Design review of a nanobody against a RelE/StbE family toxin

The starting nanobody covered a largely helical face of its target, a bacterial type II toxin-antitoxin mRNA interferase of the RelE/StbE family, and reached onto the neighbouring strands. This surface mixed hydrophobic side chains with many lysines and arginines. All structures and binding changes here came from a model's predictions for each variant, and none was measured.

Target sequence: MEIVKTKSFVKDYRKLPDEIKRRTVKALRLFAENPHHPSLHTKKTKGEVLEGYGNVFEGRITRDYRFLFLVRRDTCFLLRCDKHDVFFK

Starting nanobody, numbered sequentially rather than by an antibody scheme: QVQLVESGGGLVQAGGSLKVSCAASGRDFKFFIMAWFRQAPGKEREFVSGIDWFDNINYADSVKGRFTISRDNTKNTVSLQMDSLKPEDTAVYYCAAAREYTSDPRLESKYDYWGQGTQVTVSS

The two are predicted to dock like this:
């Protein structure tokens, strides 16, 4: 599976604290090896978390941080990364 | 495990251009911080340029504006285009890779993997 970063993902990543940046890189490496790795808790999001997007998935960076992605034709597009509460409730 | 192999070094006249390339083995190449360091005879190895997967690019002040780093994740290569070369640029150029994020990518101690080096010689 090819993994492609979006401009919005890069913008979000740049604002993360250094420790969360480190954990994001580790999570993305695990994700590239196995998107279903248990520690990522990969799952489809409920409702329309990002306006205009269906079939958005989330993965865990840390307890409080997530990344959002979608998959098309064996390509994963990384959309966002931020605190859980930014995306949910 | 990552192996790095540099190529493209050689002899060039001052004011000339040269491109060095680094081929990386490994499936995770895109997630590494990739950097070029150089070591002239009798000097400590020094940072030249680095690039991470998020396209954050750094240059040493001495090469800024003359050197351009790029990476090609489909070919697992990182390249350094060196323009306006000076005799002071004469050195062995090393490709290096860091598996983990660091806020200080200029420090050679942050790099886990190193190539064998390629000689660049700039004559007057």
């Amino acid at each position: 599976m090819e993994i492609v970063k979006t401009k919005s993902f890069v913008k979000d990543y740049r604002k993360l604290p250094d420790e969360i940046k480190r954990r994001t890189v580790k999570a993305l490496r695990l994700f590239a090896e196995n998107p279903h790795h248990p520690s990522l808790h990969t799952k489809k999001t409920k409702g329309e978390v990002l306006e205009g997007y269906g079939n958005v998935f989330e993965g865990r960076i840390t307890r409080d941080y997530r990344f959002l992605f979608l998959v098309r034709r064996d390509t994963c597009f990384l959309l966002r990364c931020d605190k859980h509460d930014v995306f949910f409730k | 495990q990552v192996q790095l192999v540099e190529s493209g070094g050689g002899l060039v006249q001052a004011g000339g251009s040269l491109k060095v390339s680094c081929a990386a083995s490994g499936r995770d190449f895109k997630f590494f911080i990739m950097a070029w360091f150089r070591q002239a005879p009798g000097k400590e190895r020094e940072f030249v340029s680095g690039i991470d997967w998020f396209d954050n690019i750094n240059y040493a002040d001495s090469v800024k504006g003359r050197f351009t780093i790029s990476r090609d994740n489909t070919k697992n290569t990182v390249s350094l285009q060196m323009d306006s070369l000076k005799p002071e640029d004469t050195a062995v150029y090393y490709c290096a890779a860091a598996r983990e994020y660091t806020s200080d990518p200029r420090l050679e101690s942050k790099y886990d993997y190193w190539g064998q080096g390629t000689q660049v010689t700039v004559s007057s």

In the nanobody's CDR1, F31 lay against target L28, R29 and A32. In CDR2, W53 rested on target K5 and L78, F54 nestled against F9, Y13 and L28, D55 formed a salt bridge with K5, and N56 hydrogen-bonded to R14. In CDR3, R99 lay beside target R29, and Y101 met D18, K21 and R22. This design was the first lead, and each mutant was built on the current lead and compared with it.

Mutant 1. With D55->Q in CDR2 and S103->I in CDR3, predicted binding fell far below that of the current lead. D55 had paired with target K5, while S103 had only grazed target D18. Glutamine cannot supply the negative half of a salt bridge, and isoleucine brought a hydrophobic branch near a charged residue. The model could not place the mutant reliably, and either substitution could have been responsible.

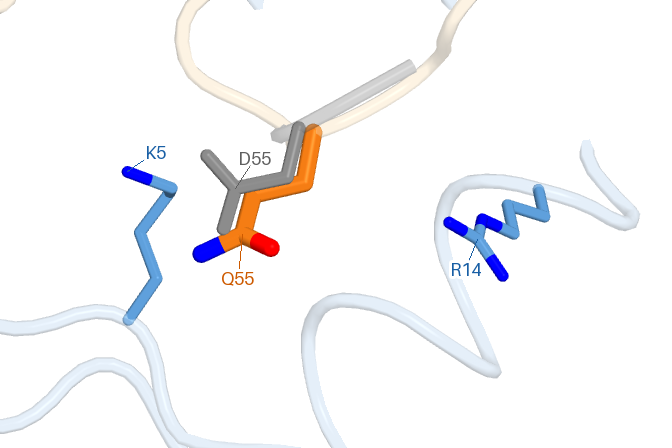
D55->Q near target K5 and R14, with the old side chain gray, the new one orange and target residues blue. Here and below, any dashes link polar atoms that lie close in one sampled model; the description keeps to bonds found in a majority of the models.

Mutant 2. Two changes were made to CDR3, R99->P and Y101->H, and the predicted outcome was a steep decline. R99 had leaned against target R29 despite their shared charge. Y101 had hydrogen-bonded to target D18 and lain along K21 and R22. Proline may have distorted the loop, and histidine has less reach than tyrosine, but no dependable complex emerged to separate these explanations.

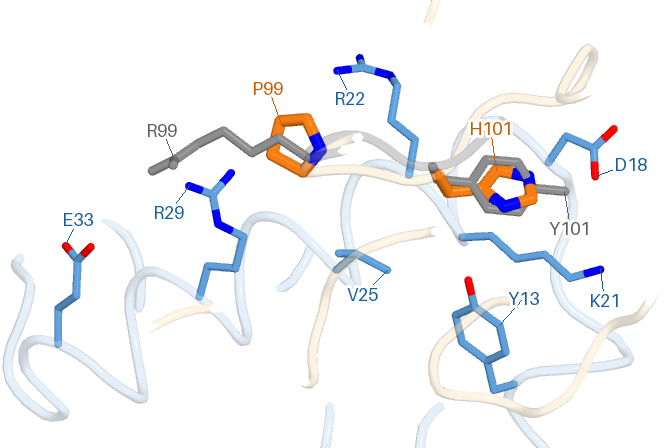
R99->P and Y101->H with target Y13, D18, K21, R22, V25, R29 and E33.

Mutant 3. Following N56->D in CDR2 and S103->T in CDR3, the nanobody was expected to bind much less tightly. N56 had hydrogen-bonded to target R14, and S103 had made only slight contact with D18. An aspartate near an arginine looked chemically reasonable, and threonine kept the serine's hydroxyl. The mutant's position on the target was uncertain, and the earlier contacts did not explain the loss.

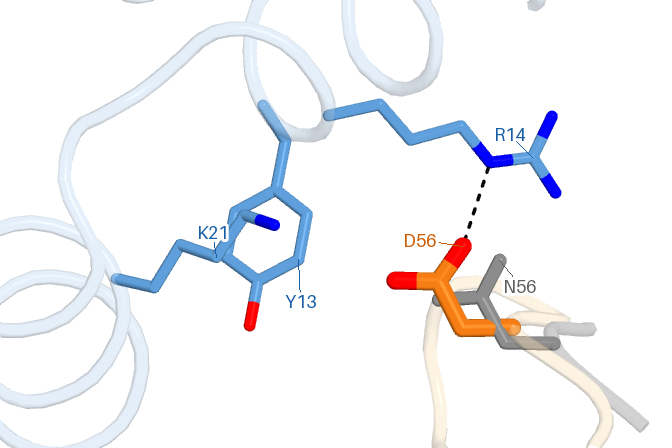
N56->D with target Y13, R14 and K21.

Mutant 4. With E100->N alone in CDR3, the nanobody likely ranked far below the current lead. E100 had merely brushed target K26, yet its replacement left the model without a trustworthy pose. The negative charge may have mattered near this basic helix, or the glutamate may have helped shape the loop.

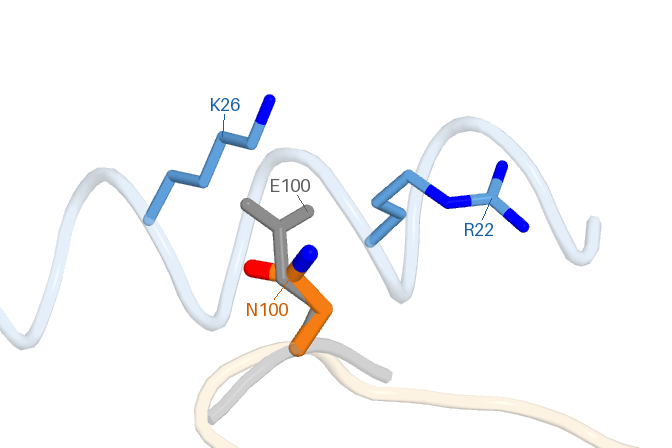
E100->N, laid onto the earlier design's pose, with target R22 and K26.

Mutant 5. Given K30->L in CDR1 and Y101->D in CDR3, the model expected greatly diminished binding. K30 had been in marginal contact with target I3. Aspartate at 101 removed the ring that had covered target K21 and R22, and replaced the hydrogen-bond partner of D18 with a like charge. That was a plausible cause, although the substitutions came together and the complex could not be modelled with confidence.

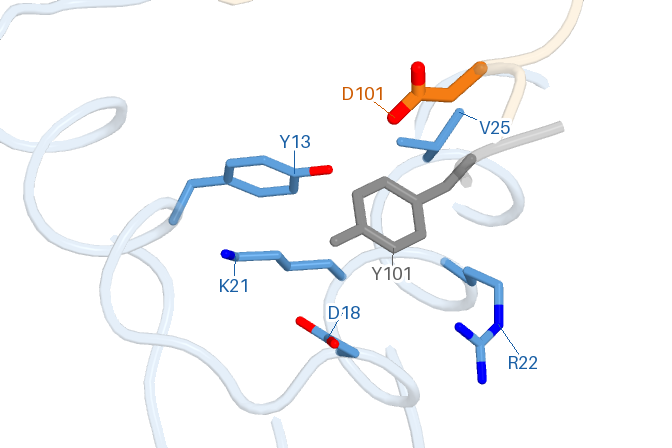
Y101->D with target Y13, D18, K21, R22 and V25.

Mutant 6. By the model's reckoning, R99->K with D104->G, both in CDR3, made a far weaker binder. Lysine preserved the positive charge beside target R29, and D104 had no lasting contact with the target. Glycine might have loosened the loop, but with no settled binding mode, neither substitution could be singled out.

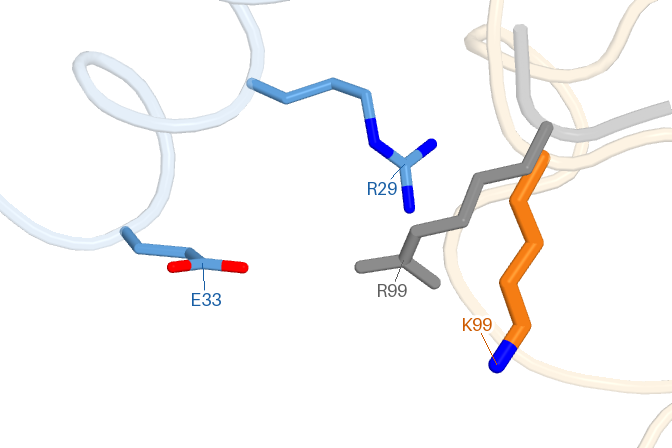
R99->K with target R29 and E33.

Mutant 7. Once Y101->L was introduced, binding was expected to decrease sharply. Leucine offered hydrophobic bulk but had neither a hydroxyl for target D18 nor a flat ring to lay along K21 and R22. No reliable pose was found. As a single substitution, this showed that the predicted interface depended on the tyrosine.

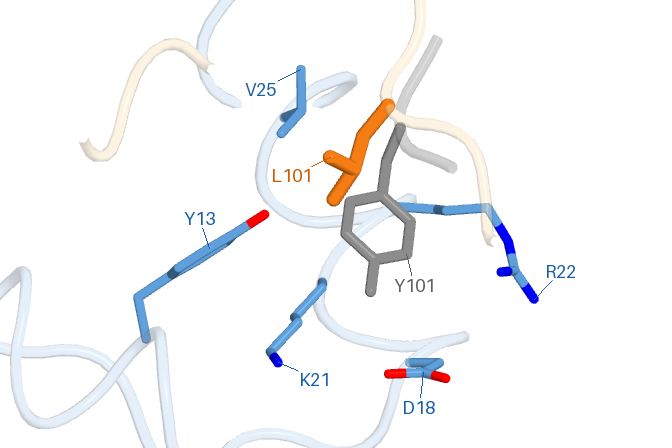
Y101->L with target Y13, D18, K21, R22 and V25.

Mutant 8. CDR3 received R99->K and R106->D, and the predicted outcome was an improvement. Where R99 had pressed its charge against target R29, K99 made a backbone hydrogen bond with that residue. Position 106 had no steady target contact before or after. Elsewhere, nanobody F31 traded target A32 for I3, and W53 gained contact with V4. Since R99->K had also been in mutant 6, the accompanying substitution evidently mattered, and R106->D may have helped by making the nanobody less positive toward a basic surface. Both substitutions were carried forward in the new lead.

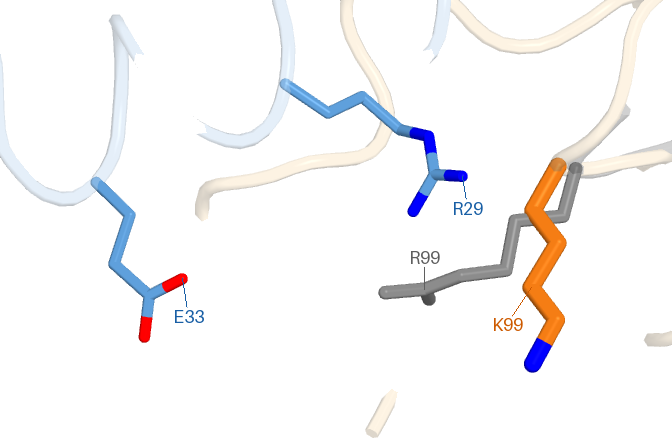
R99->K with target R29 and E33.

Mutant 9. Following N56->W in CDR2 and K99->D in CDR3, the nanobody was predicted to bind far less tightly. In the current lead, N56 only skimmed target Y13 and R14, while K99 had its backbone hydrogen bond with R29. Tryptophan may have been too large for the edge of the site, or the short aspartate may have fitted poorly beside R29. The pose was too uncertain to decide.

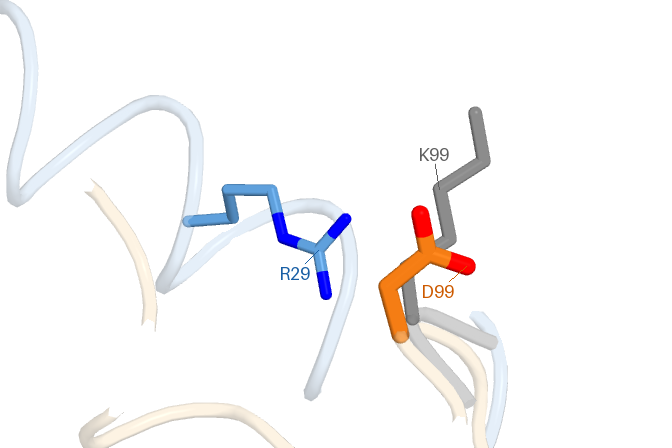
K99->D with target R29.

Mutant 10. With Y101->M, the nanobody likely ranked far beneath the current lead. Methionine is long and flexible, but it could not reproduce the tyrosine's hydrogen bond to target D18 or its aromatic face against K21 and R22. As with leucine, no credible complex was obtained, suggesting that hydrophobicity alone was insufficient here.

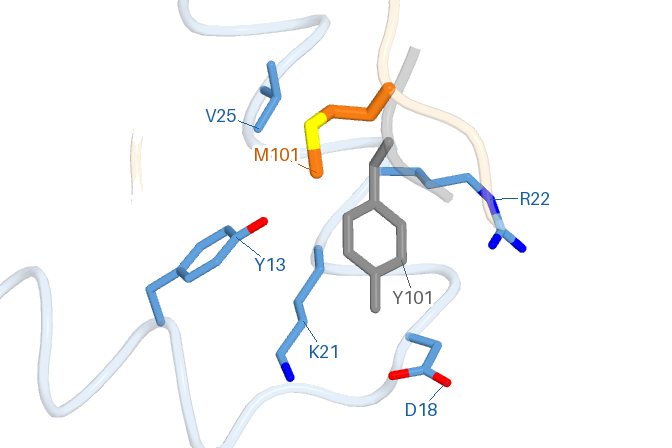
Y101->M with target Y13, D18, K21, R22 and V25.

Mutant 11. Given K30->R in CDR1 and N56->T in CDR2, the model expected improved binding. K30 had lightly touched target I3, and the larger arginine extended that light contact to M1 and A32. T56 no longer engaged the target consistently, so a contact from this position appeared dispensable. Nanobody F31 and W53 also lost their contacts with target I3 and V4, respectively. These small shifts did not clearly account for the gain or assign it to either substitution. The pair became part of the current lead.

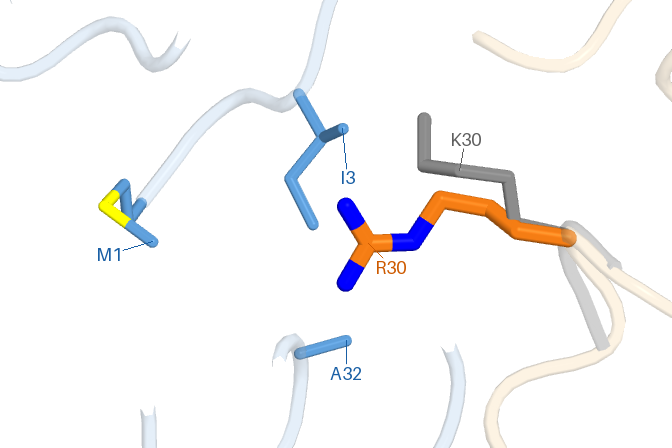
K30->R with target M1, I3 and A32.

Mutant 12. By the model's reckoning, F31->Y in CDR1 with Y101->R in CDR3 gave a much weaker binder. F31 had sat against target L28 and R29, where tyrosine added a hydroxyl to a partly hydrophobic contact. Arginine at 101 could in principle pair with target D18, but it also brought positive charge toward K21 and R22. The mutant could not be placed with any certainty. Earlier results made losing Y101 the likelier cause and left F31->Y unresolved.

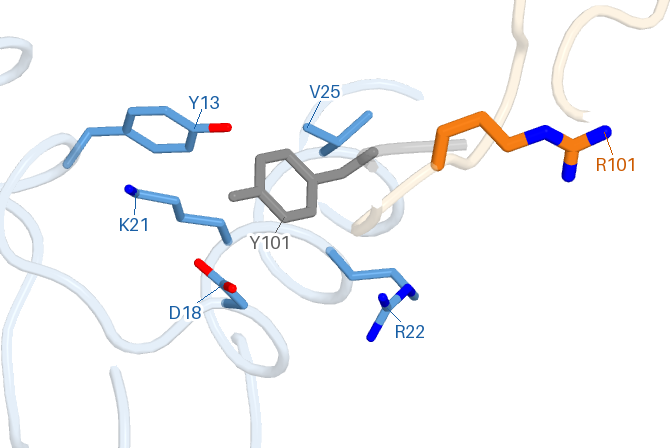
Y101->R, laid onto the earlier design's pose, with target Y13, D18, K21, R22 and V25.

Mutant 13. Once D55->E was made in CDR2, binding was expected to decrease relative to the current lead. The glutamate retained the salt bridge with target K5, and nanobody F31 regained contact with I3, so the contacts did not explain the decline. The shorter aspartate may have held the same charge pair with better geometry.

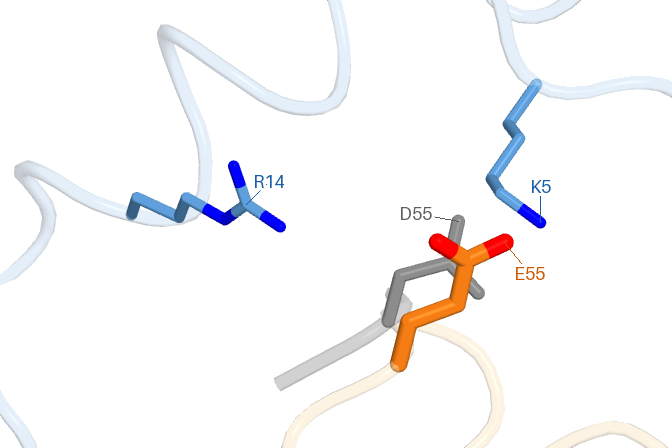
D55->E with target K5 and R14.

Mutant 14. One change was made to CDR3, K99->E, and predicted binding stayed about the same. Like the lysine, the glutamate lay against target R29 and made a backbone hydrogen bond with it, and it added a salt bridge. Exposed salt bridges often contribute little because both partners must give up water, which may have applied here. The current lead kept K99.

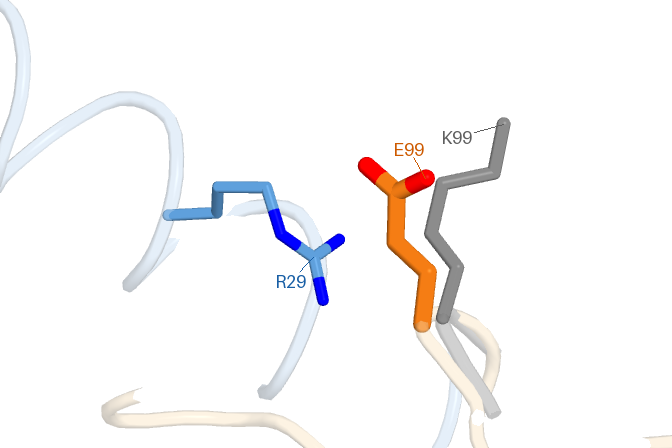
K99->E with target R29.

Mutant 15. Following W53->F in CDR2, the nanobody was predicted to bind more tightly. W53 had covered target I3, K5 and L78. Phenylalanine kept only the K5 contact, including the backbone hydrogen bond. Meanwhile, nanobody F31 left target R29 and gained I3 and A32. The smaller ring may have let F31 settle into this hydrophobic patch. The substitution was carried forward.

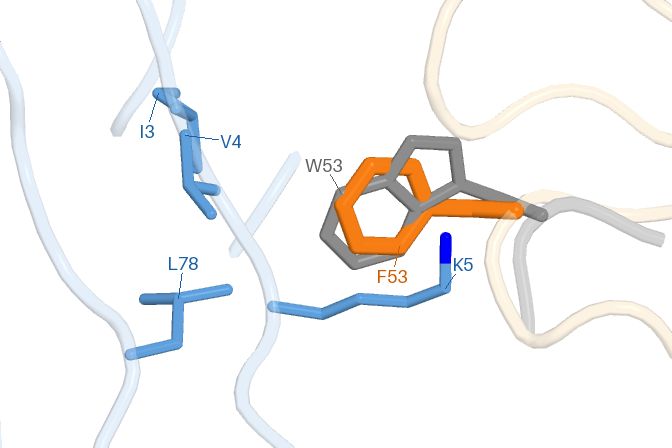
W53->F with target I3, V4, K5 and L78.

Mutant 16. With Y101->S, the nanobody likely ranked far below the current lead. Tyrosine had hydrogen-bonded to target D18 and lain across D18, K21, R22 and V25, whereas serine only brushed Y13, R22 and V25. Nanobody F31 returned to target R29, and the charge of K99 no longer sat close to it, but these shifts did not compensate. A hydroxyl apparently needed the ring to carry it as far as D18.

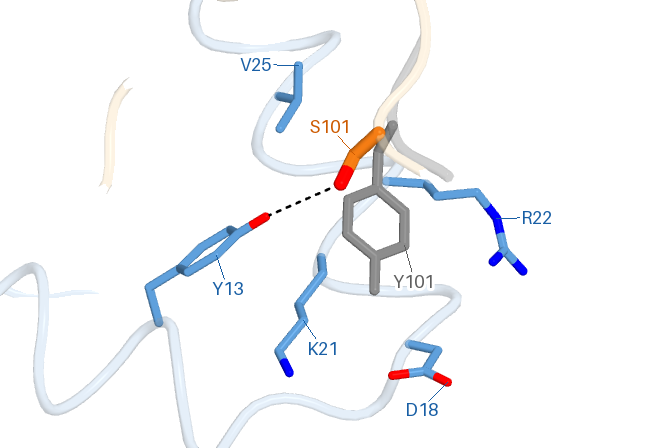
Y101->S with target Y13, D18, K21, R22 and V25.

The best design overall was mutant 15, carrying K30->R, W53->F, N56->T, R99->K and R106->D. It had a confidently modelled interface and was predicted to bind far better than the start.

Final nanobody: QVQLVESGGGLVQAGGSLKVSCAASGRDFRFFIMAWFRQAPGKEREFVSGIDFFDTINYADSVKGRFTISRDNTKNTVSLQMDSLKPEDTAVYYCAAAKEYTSDPDLESKYDYWGQGTQVTVSS

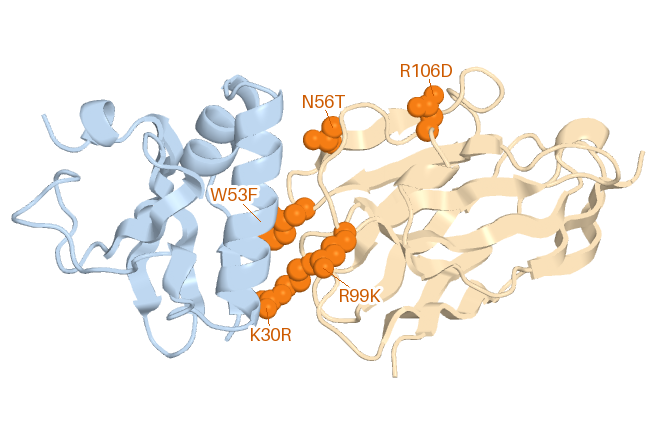
The whole final complex, with the target pale blue, the nanobody pale orange and side chains that differ from the start as orange spheres.

For this target, the predictions favored aromatic contacts bordered by well-placed charges. The clearest preference was tyrosine at nanobody position 101, bonding to target D18 and covering K21, R22 and V25. Leucine, methionine and serine each caused a large predicted loss there. Nanobody F31 covered target I3, L28 and A32, and F54 covered F9, Y13 and L28, though neither was tested alone. At 53, phenylalanine was favored over tryptophan against target K5.

Among the nanobody's charged residues, the predictions favored the short D55 opposite target K5, and E100, which formed a salt bridge with R29 in the final model. Position 99 accepted lysine or glutamate beside R29. R30, which finally hydrogen-bonded to the backbone of target M1 and lay against I3, was supported only together with T56, as D106 was only together with K99. On these predictions, the changes to avoid were replacing Y101, neutralizing E100 and lengthening D55.